# Nanobody edits against a Photobacterium TIGR03899 family protein

Target, a TIGR03899 family protein from Photobacterium (possibly a single domain): MTNKVESIDKPIENSRALGVLKTFTDSKNKMKSIAEKYAIDGEINNTQERTLKERLQVRLQKKQQQEQSNLEQIIKQAYNQCNDETARDPDPDWLVRFIEMAQQIHTPSMQKLWAKILKQEIIQPGSVSLRTLKILLSMTHREAALFQKSPDSYLLHW

Starting nanobody (VHH): EVQLVESGGGLVQAGGSLRLSCAASGFTSNDKVMYWYRQAPGKEREWVAAILPGGISFYADSVKGRFTISRDNSKNTVYLQMNSLKPEDTAVYYCNVKVYSESDTLESYWGQGTQVTVSS

Predicted structure:
Amino acid sequence: MTNKVESIDKPIENSRALGVLKTFTDSKNKMKSIAEKYAIDGEINNTQERTLKERLQVRLQKKQQQEQSNLEQIIKQAYNQCNDETARDPDPDWLVRFIEMAQQIHTPSMQKLWAKILKQEIIQPGSVSLRTLKILLSMTHREAALFQKSPDSYLLHW
Amino acid sequence: EVQLVESGGGLVQAGGSLRLSCAASGFTSNDKVMYWYRQAPGKEREWVAAILPGGISFYADSVKGRFTISRDNSKNTVYLQMNSLKPEDTAVYYCNVKVYSESDTLESYWGQGTQVTVSS
Repeated sequence: MTNKVESIDKPIENSRALGVLKTFTDSKNKMKSIAEKYAIDGEINNTQERTLKERLQVRLQKKQQQEQSNLEQIIKQAYNQCNDETARDPDPDWLVRFIEMAQQIHTPSMQKLWAKILKQEIIQPGSVSLRTLKILLSMTHREAALFQKSPDSYLLHW
Repeated sequence: EVQLVESGGGLVQAGGSLRLSCAASGFTSNDKVMYWYRQAPGKEREWVAAILPGGISFYADSVKGRFTISRDNSKNTVYLQMNSLKPEDTAVYYCNVKVYSESDTLESYWGQGTQVTVSS
């Protein structure tokens, strides 16, 4: 009887056991991985057999599935937070905009926040403006790289 | 104009508590999302906590259960109550607000920061 003992203590086992960075990879492999994930690898995939139209359909389906999943996670959390409070009707225009933004929310921690916002809006409409939602949506962008301190501490002040 | 002034930082032993304050002026903070960030030496600035209009609060996983953000609208002031402090919490803590300008450009305003040092 032969046990397939994998003494793969080389790169992966050590990185898991010791907390070593395990996501390190070169830039071309990372770019290819991104392209495959979104079905946009047609100009860089040497074995590509799908047409442009077929790749487009795959990309759109993946996008729609992810967006649906994001919304369903947000709704599930909002529903589970409800405790039979008296509910009111949110502004329909607010709700349409909320749904459009919320479908882009991928991380579980942000989904939890957006669920809390939705619950608060049905309890007390007008608590969170659409402008506030836009600010929260942009938290995953590079706005931290363009921060400013008080005007008196401005290093770029000429 | 928009100004944020942090205070309440200091030196504290592990397991201790501190309460940071962020006094806002030049705007009314009660209808804004107010944030706390921190920056340890040699690290990138990281988000810590936020409080929305209406009182919803939200926390980074590393501080959840130990930190509480709150606001006092009568004083136009936001607080960060920090309990069960660890040496890893040592950082400069910044208050922040993000607003859209008249030109629909997202603008971010920061205080000067307050140092928190947690000794073991």

The site combined two helical stretches of the target, Pro108 to Gln120 and Arg131 to Ser138, with neighbouring loops. It offered hydrophobic side chains (Leu113, Ile117, Ile135, Leu136, Met139) alongside basic ones (Lys112, Lys116, Arg131, Lys134). Residues are numbered sequentially along each chain, not by an antibody scheme.

All structures and binding effects described here were inferred by computation, not observed. Each design was made from, and compared with, the best one so far, called the template. Edits always refer to the nanobody.

## p.Tyr59Gln

Tyr59, in CDR2, had no stable contact with the target. With glutamine in its place, predicted affinity was about the same, and the template was kept. The pose shifted, but Gln59 found no lasting partner either.

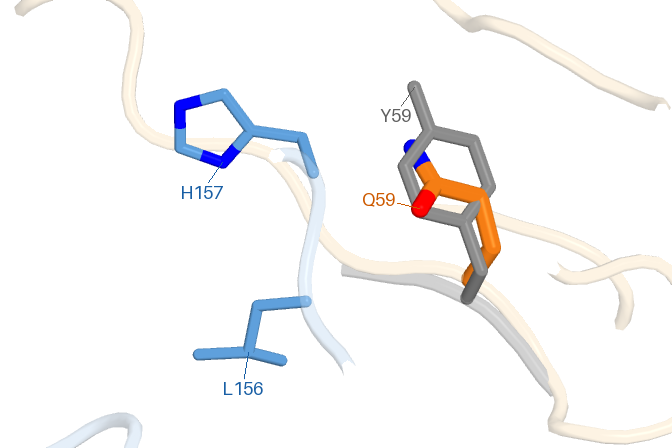
The p.Tyr59Gln edit near target Leu156 and His157, with the earlier binder overlaid on the new pose (old side chain gray, new orange, target blue). The close-ups each come from a single predicted structure, whose polar contacts are dashed; the text counts only contacts that most of the models share.

## p.Ser57Gly/p.Asp104Leu

Ser57 in CDR2 grazed target Lys116, while Asp104 in CDR3 formed a salt bridge with target Lys134. The design ranked lower and was dropped. It yielded no reliable pose. Leucine cannot make a salt bridge and glycine loosens a backbone, so either edit could have been responsible.

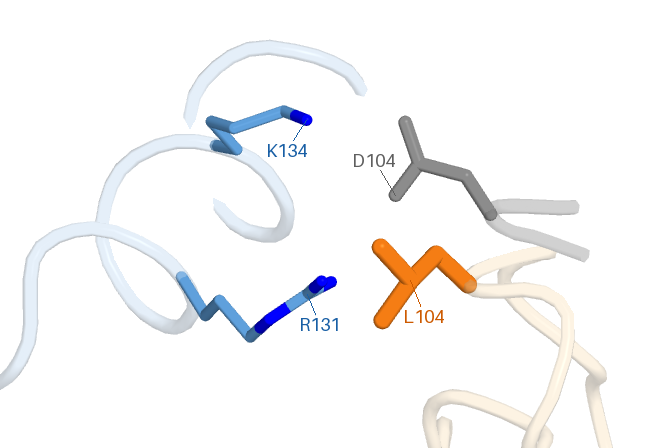
The p.Asp104Leu edit overlaid on the template's pose, with target Arg131 and Lys134.

## p.Tyr35Leu

Tyr35 in CDR1 lay against target Met139. Leucine here was expected to enhance affinity, and this design became the template. Leu35 kept the methionine contact as the pose shifted. Nanobody Asp31 gained a hydrogen bond to target Ser129, Val33 reached target Ile135, and Lys98 met target Met139. The smaller, wholly nonpolar side chain probably let the surfaces fit more closely.

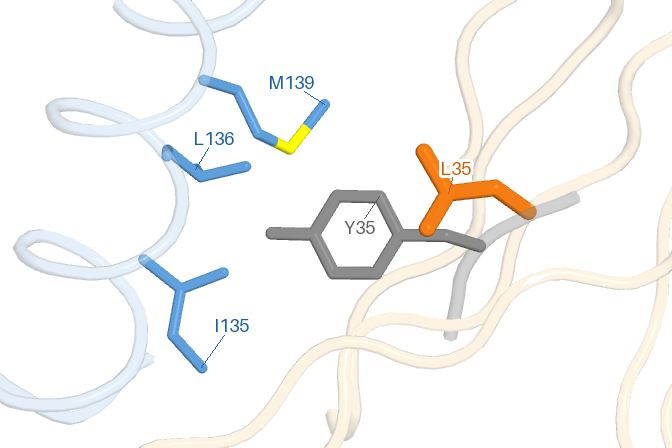
The p.Tyr35Leu edit with target Ile135, Leu136 and Met139.

## p.Asp31His/p.Ile56Lys

Asp31 in CDR1 hydrogen-bonded to target Ser129, and Ile56 in CDR2 rested on target Lys116, Ile117 and Gln120. Predicted affinity was far lower, so the template stayed. No dependable pose emerged. Lysine may have brought an unwelcome positive charge beside target Lys116, but the effect of losing Asp31 could not be separated from this.

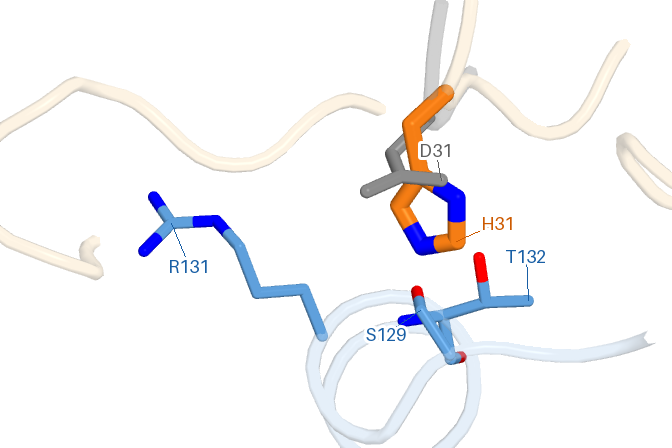
The p.Asp31His edit overlaid on the template's pose, with target Ser129, Arg131 and Thr132.

## p.Asp31Glu/p.Leu52Tyr

These edits replaced Asp31, the partner of target Ser129, and CDR2's Leu52, which sat against target Ile117, Thr132 and Leu136. The design was predicted to bind much worse and was discarded. It could not be placed with confidence. Tyrosine may have been too bulky for the hydrophobic patch, although the longer acid at 31 could also have contributed.

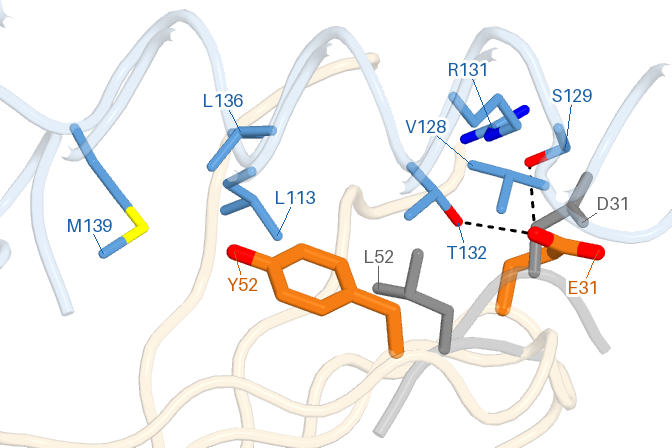
The p.Asp31Glu/p.Leu52Tyr edits with target residues including Leu113, Ser129, Thr132 and Leu136.

## p.Pro53Val/p.Phe58Met

In CDR2, Pro53 brushed target Thr132 and Phe58 leaned on target Leu113. The design ranked level with the template, which was retained. Val53 lightly touched target Ser127, Met58 covered target Met110 and Leu113, and nanobody Leu52 added target Val128. The added contacts brought no net benefit, but the aromatic ring at 58 appeared replaceable.

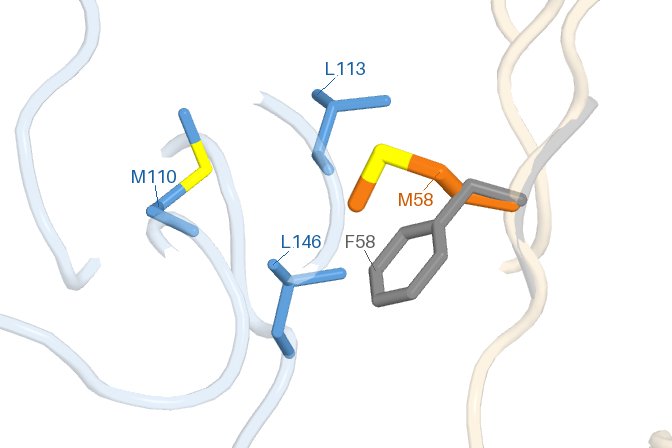
The p.Phe58Met edit with target Met110, Leu113 and Leu146, the earlier binder overlaid on the new pose.

## p.Phe58Asp

Phe58, the contact for target Leu113, was changed to aspartate. This was expected to reduce affinity and was not kept. Asp58 still lay against the leucine, but the pose moved and nanobody Asp31 lost its hydrogen bond to target Ser129. A short, charged side chain was probably a poor cover for a hydrophobic residue.

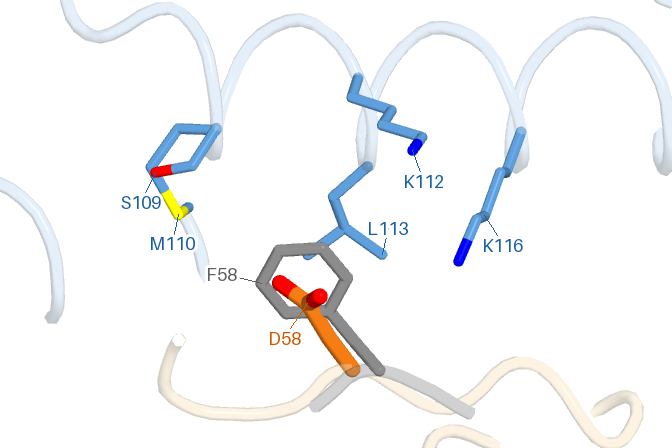
The p.Phe58Asp edit with target Ser109, Met110, Lys112, Leu113 and Lys116.

## p.Val33Ile/p.Val99Ser

Val33 in CDR1 packed against target Ile135, which Val99 in CDR3 only skimmed. The pair ranked lower, leaving the template unchanged. Ile33 reached target Thr132, Ile135 and Leu136, and Ser99 remained a marginal contact. However, the pose shifted and nanobody Asp31 let go of target Ser129. Extra bulk at 33 may have displaced CDR1, though neither edit was tested alone.

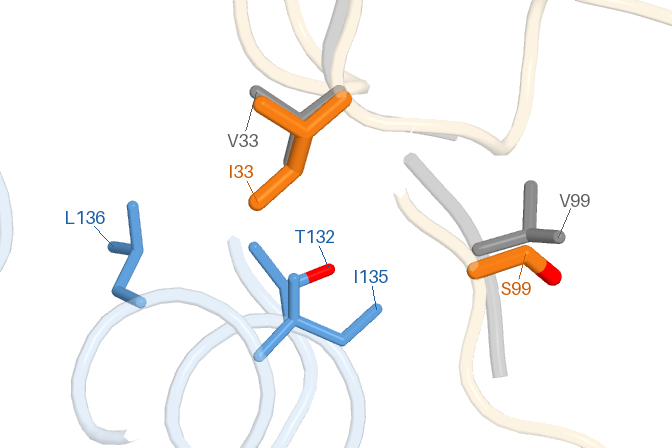
The p.Val33Ile/p.Val99Ser edits with target Thr132, Ile135 and Leu136.

## p.Leu52His

Leu52, nestled against target Ile117, Thr132 and Leu136, was replaced by histidine. Predicted affinity fell sharply, and the edit was set aside. No credible pose was found. Because this was a single edit, it pointed directly to position 52, where a flat, polar ring probably could not fill the space as leucine did.

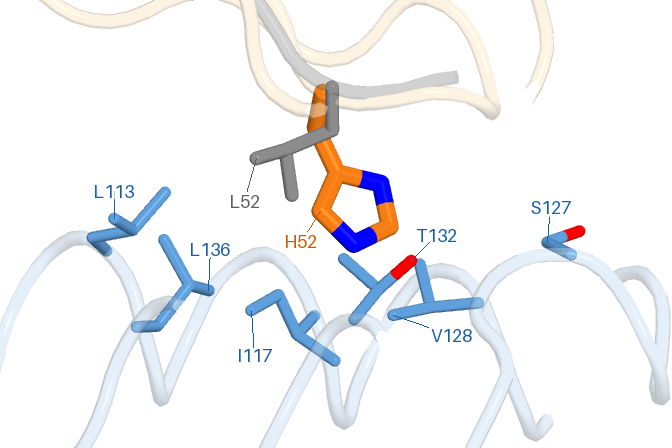
The p.Leu52His edit overlaid on the template's pose, with target residues including Ile117, Thr132 and Leu136.

## p.Ser101Leu

Ser101 in CDR3 made only glancing contact with target Arg131. The leucine design was predicted to bind about as well as the template and did not replace it. The pose shifted and Leu101 held no contact, so its added hydrophobic surface apparently went unused.

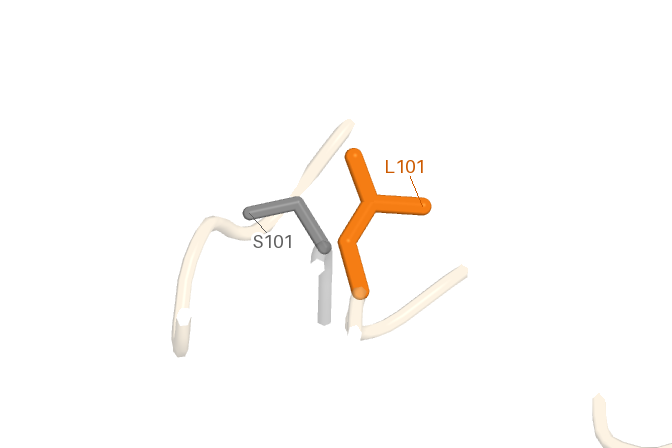
The p.Ser101Leu edit, with no target residue close enough to draw.

## p.Lys32Gly/p.Val99Gln

Lys32 in CDR1 had no regular partner, and Val99 sat at the edge of target Ile135. This design ranked higher and became the template. Gly32 and Gln99 each only brushed Ile135, and the clearer changes lay nearby. Nanobody Asp31 gained a backbone hydrogen bond with target Thr132, Tyr100 packed against target Arg131, and Asp104 moved its salt bridge from target Lys134 to Arg131. The loops may have settled more favorably, but neither edit could be credited alone.

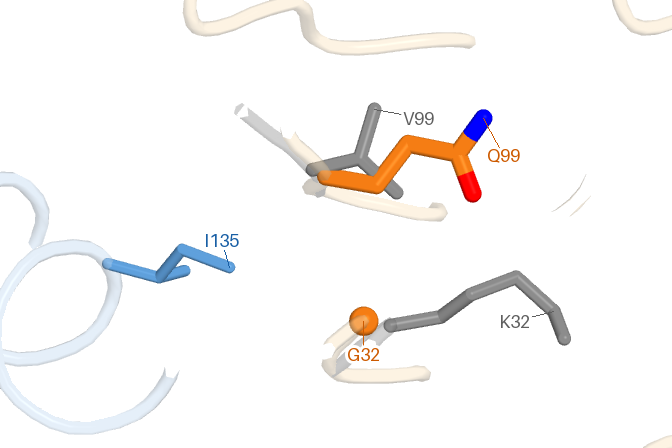
The p.Lys32Gly/p.Val99Gln edits with target Ile135.

## p.Phe58Gln/p.Tyr59Gln

Phe58 rested on target Leu113, while Tyr59 still lacked a partner. Predicted affinity was higher with the two glutamines, and both were carried forward. Gln58 lay along target Ser109, Lys112 and Leu113 and hydrogen-bonded to Lys116, whereas Gln59 just reached Ser109.

The pose shifted and drew in the framework. Nanobody Tyr37 hydrogen-bonded to target Glu143, Arg45 bonded to the same residue backbone to backbone, and Trp47 met target Ser109. Glutamine plausibly suited position 58 by combining packing with a neutral, polar tip. Gln59 alone had made no difference on an earlier template, but Gln58 was never tested without it.

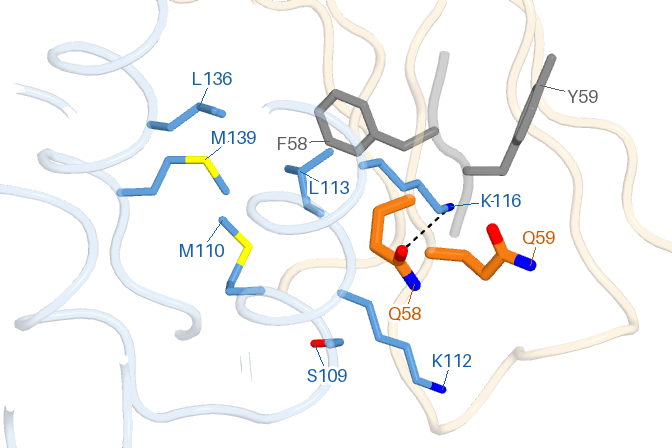
The p.Phe58Gln/p.Tyr59Gln edits with target residues including Ser109, Lys112, Leu113 and Lys116.

## p.Leu52Phe/p.Ile56Ser

Leu52 now touched target Leu113, Ile117, Val128, Thr132 and Leu136, and Ile56 lay on target Lys116, Ile117 and Gln120. The edits were expected to reduce affinity greatly and were not adopted. No trustworthy pose resulted. Phenylalanine may have crowded the patch, serine may have left it partly uncovered, or both.

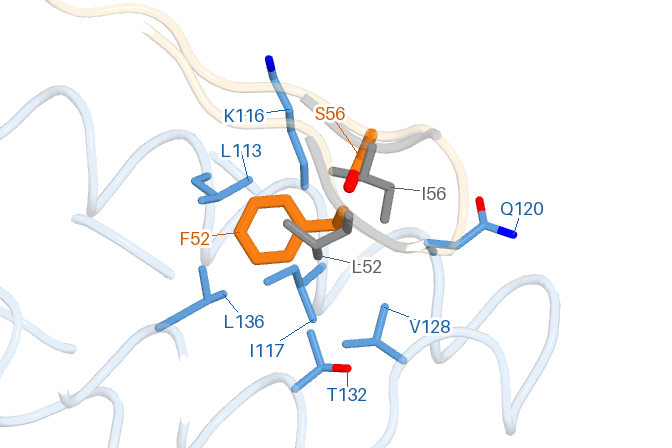
The p.Leu52Phe/p.Ile56Ser edits overlaid on the template's pose, with target residues including Leu113, Lys116, Ile117 and Leu136.

## p.Pro53Gly/p.Ser101Gly

Pro53 grazed target Thr132, and Ser101 by now had no persistent contact. Predicted affinity was essentially unchanged, so the template stood. Neither glycine engaged the target, suggesting that the original side chains contributed little.

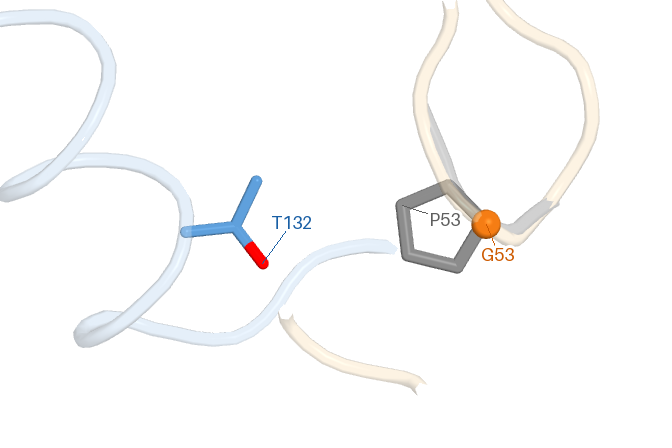
The p.Pro53Gly edit with target Thr132.

## p.Ser101Gly

Ser101, which had no lasting contact, was changed to glycine on its own. The design ranked about the same and was not kept. Gly101 also stayed clear of the target, consistent with a position outside the interface.

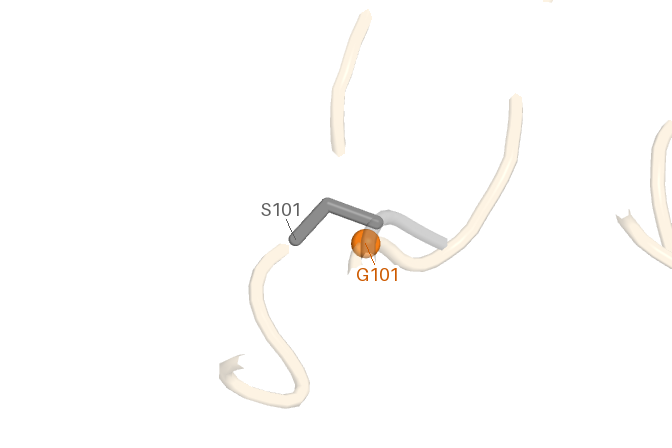
The p.Ser101Gly edit, with no target residue within drawing range.

## p.Gln58Asp/p.Glu107Tyr

Gln58 contacted target Ser109, Lys112 and Leu113 and hydrogen-bonded to Lys116, while Glu107 in CDR3 had no stable partner. The design was predicted to bind worse and was dropped. Asp58 formed salt bridges with target Lys112 and Lys116 but left Ser109 and Leu113, and Tyr107 remained unengaged.

In the shifted pose, nanobody Asp31 gained a salt bridge with target Arg131. However, Tyr37 and Arg45 lost their bonds to target Glu143, and Trp47 came off target Met110. The new charge pairs apparently did not repay these losses. This agreed with the earlier aspartate at 58, although Tyr107 may have played a part.

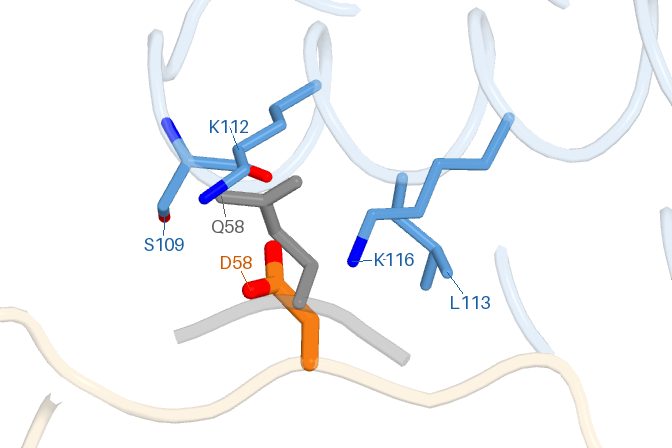
The p.Gln58Asp edit with target Ser109, Lys112, Leu113 and Lys116.

## p.Tyr100Arg/p.Ser108Lys

In CDR3, Tyr100 packed against target Arg131 and Ile135, and Ser108 made no consistent contact. Predicted affinity was lower, and the template was retained. Arg100 kept Ile135 and made a backbone hydrogen bond with Arg131, while Lys108 approached the like charge of target Arg142.

The pose moved, giving nanobody Asp31 and Ser101 new bonds to target Arg131. Meanwhile, Arg45 and Trp47 lost their backbone bonds to target Glu143 and His141, respectively. Added positive charge near target arginines was a plausible cause, though the edits were not separated.

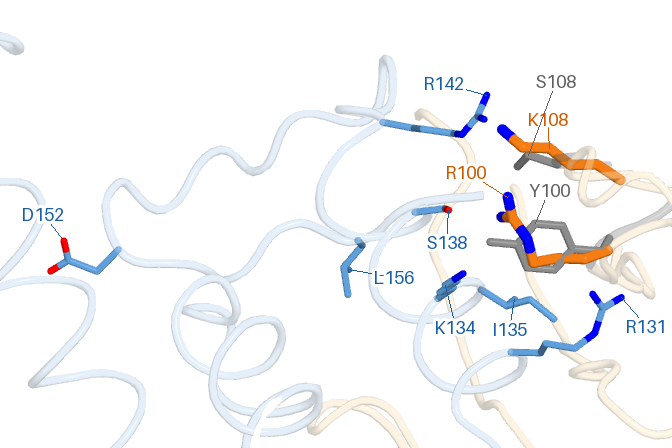
The p.Tyr100Arg/p.Ser108Lys edits with target residues including Arg131, Ile135 and Arg142.

## p.Glu102Asp

Glu102 in CDR3 had no steady partner on the target. Shortening it to aspartate was expected to leave affinity much as it was, and the template was kept. Asp102 retained the charge and likewise made no lasting contact.

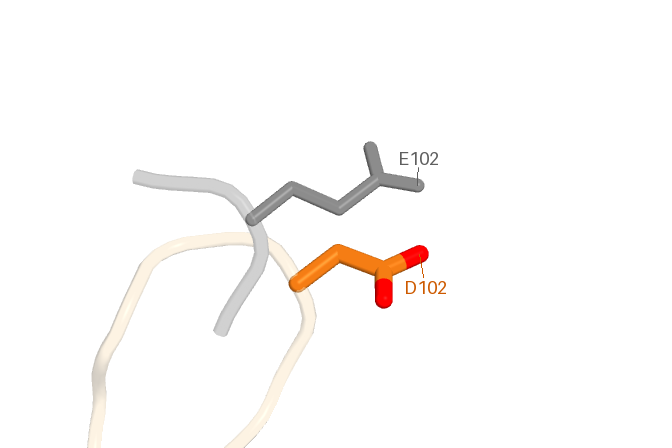
The p.Glu102Asp edit, with no target residue near enough to show.

## The resulting nanobody

The best design overall carried p.Lys32Gly/p.Tyr35Leu/p.Phe58Gln/p.Tyr59Gln/p.Val99Gln. It ranked far higher than the start, and its interface was predicted with moderate confidence.

Final sequence: EVQLVESGGGLVQAGGSLRLSCAASGFTSNDGVMLWYRQAPGKEREWVAAILPGGISQQADSVKGRFTISRDNSKNTVYLQMNSLKPEDTAVYYCNVKQYSESDTLESYWGQGTQVTVSS

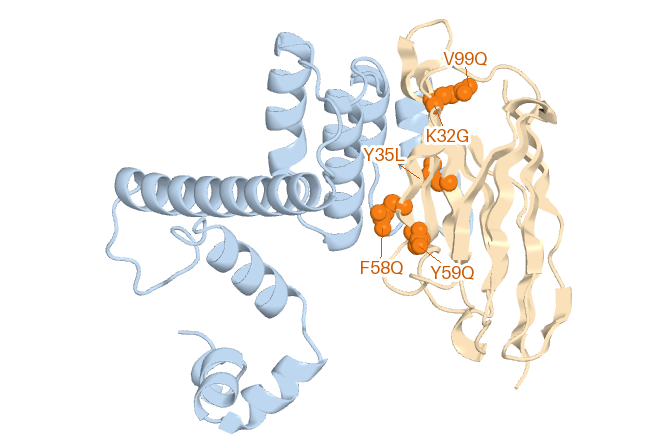
The final complex, with the target pale blue, the nanobody pale orange and side chains that differ from the start as orange spheres.

## What the predictions favor

The predictions favored aliphatic side chains at the hydrophobic centre: nanobody Leu52 among target Leu113, Ile117, Val128 and Leu136, Leu35 on Met139, Val33 on Ile135 and Leu136, and Ile56 on Ile117. Every design with a ring at 52 or a polar residue at 56 ranked far lower, though only His52 was tested alone.

Around that centre, the favored arrangement had neutral Gln58 spanning target Leu113 and Lys116, Asp31 beside target Arg131 and Thr132, and Tyr100 and Asp104 engaging Arg131. Framework Tyr37, Arg45 and Trp47 held the target's Met139 to Glu143 loop, helped by a salt bridge from nanobody Lys98 to Glu143.

The predictions argued against aspartate at 58, even when it formed salt bridges, and more tentatively against added positive charge near the target's lysines and arginines. Extra contacts did not help when established hydrogen bonds were lost in exchange. Positions 53, 101 and 102 tolerated the edits tried but offered no predicted gain.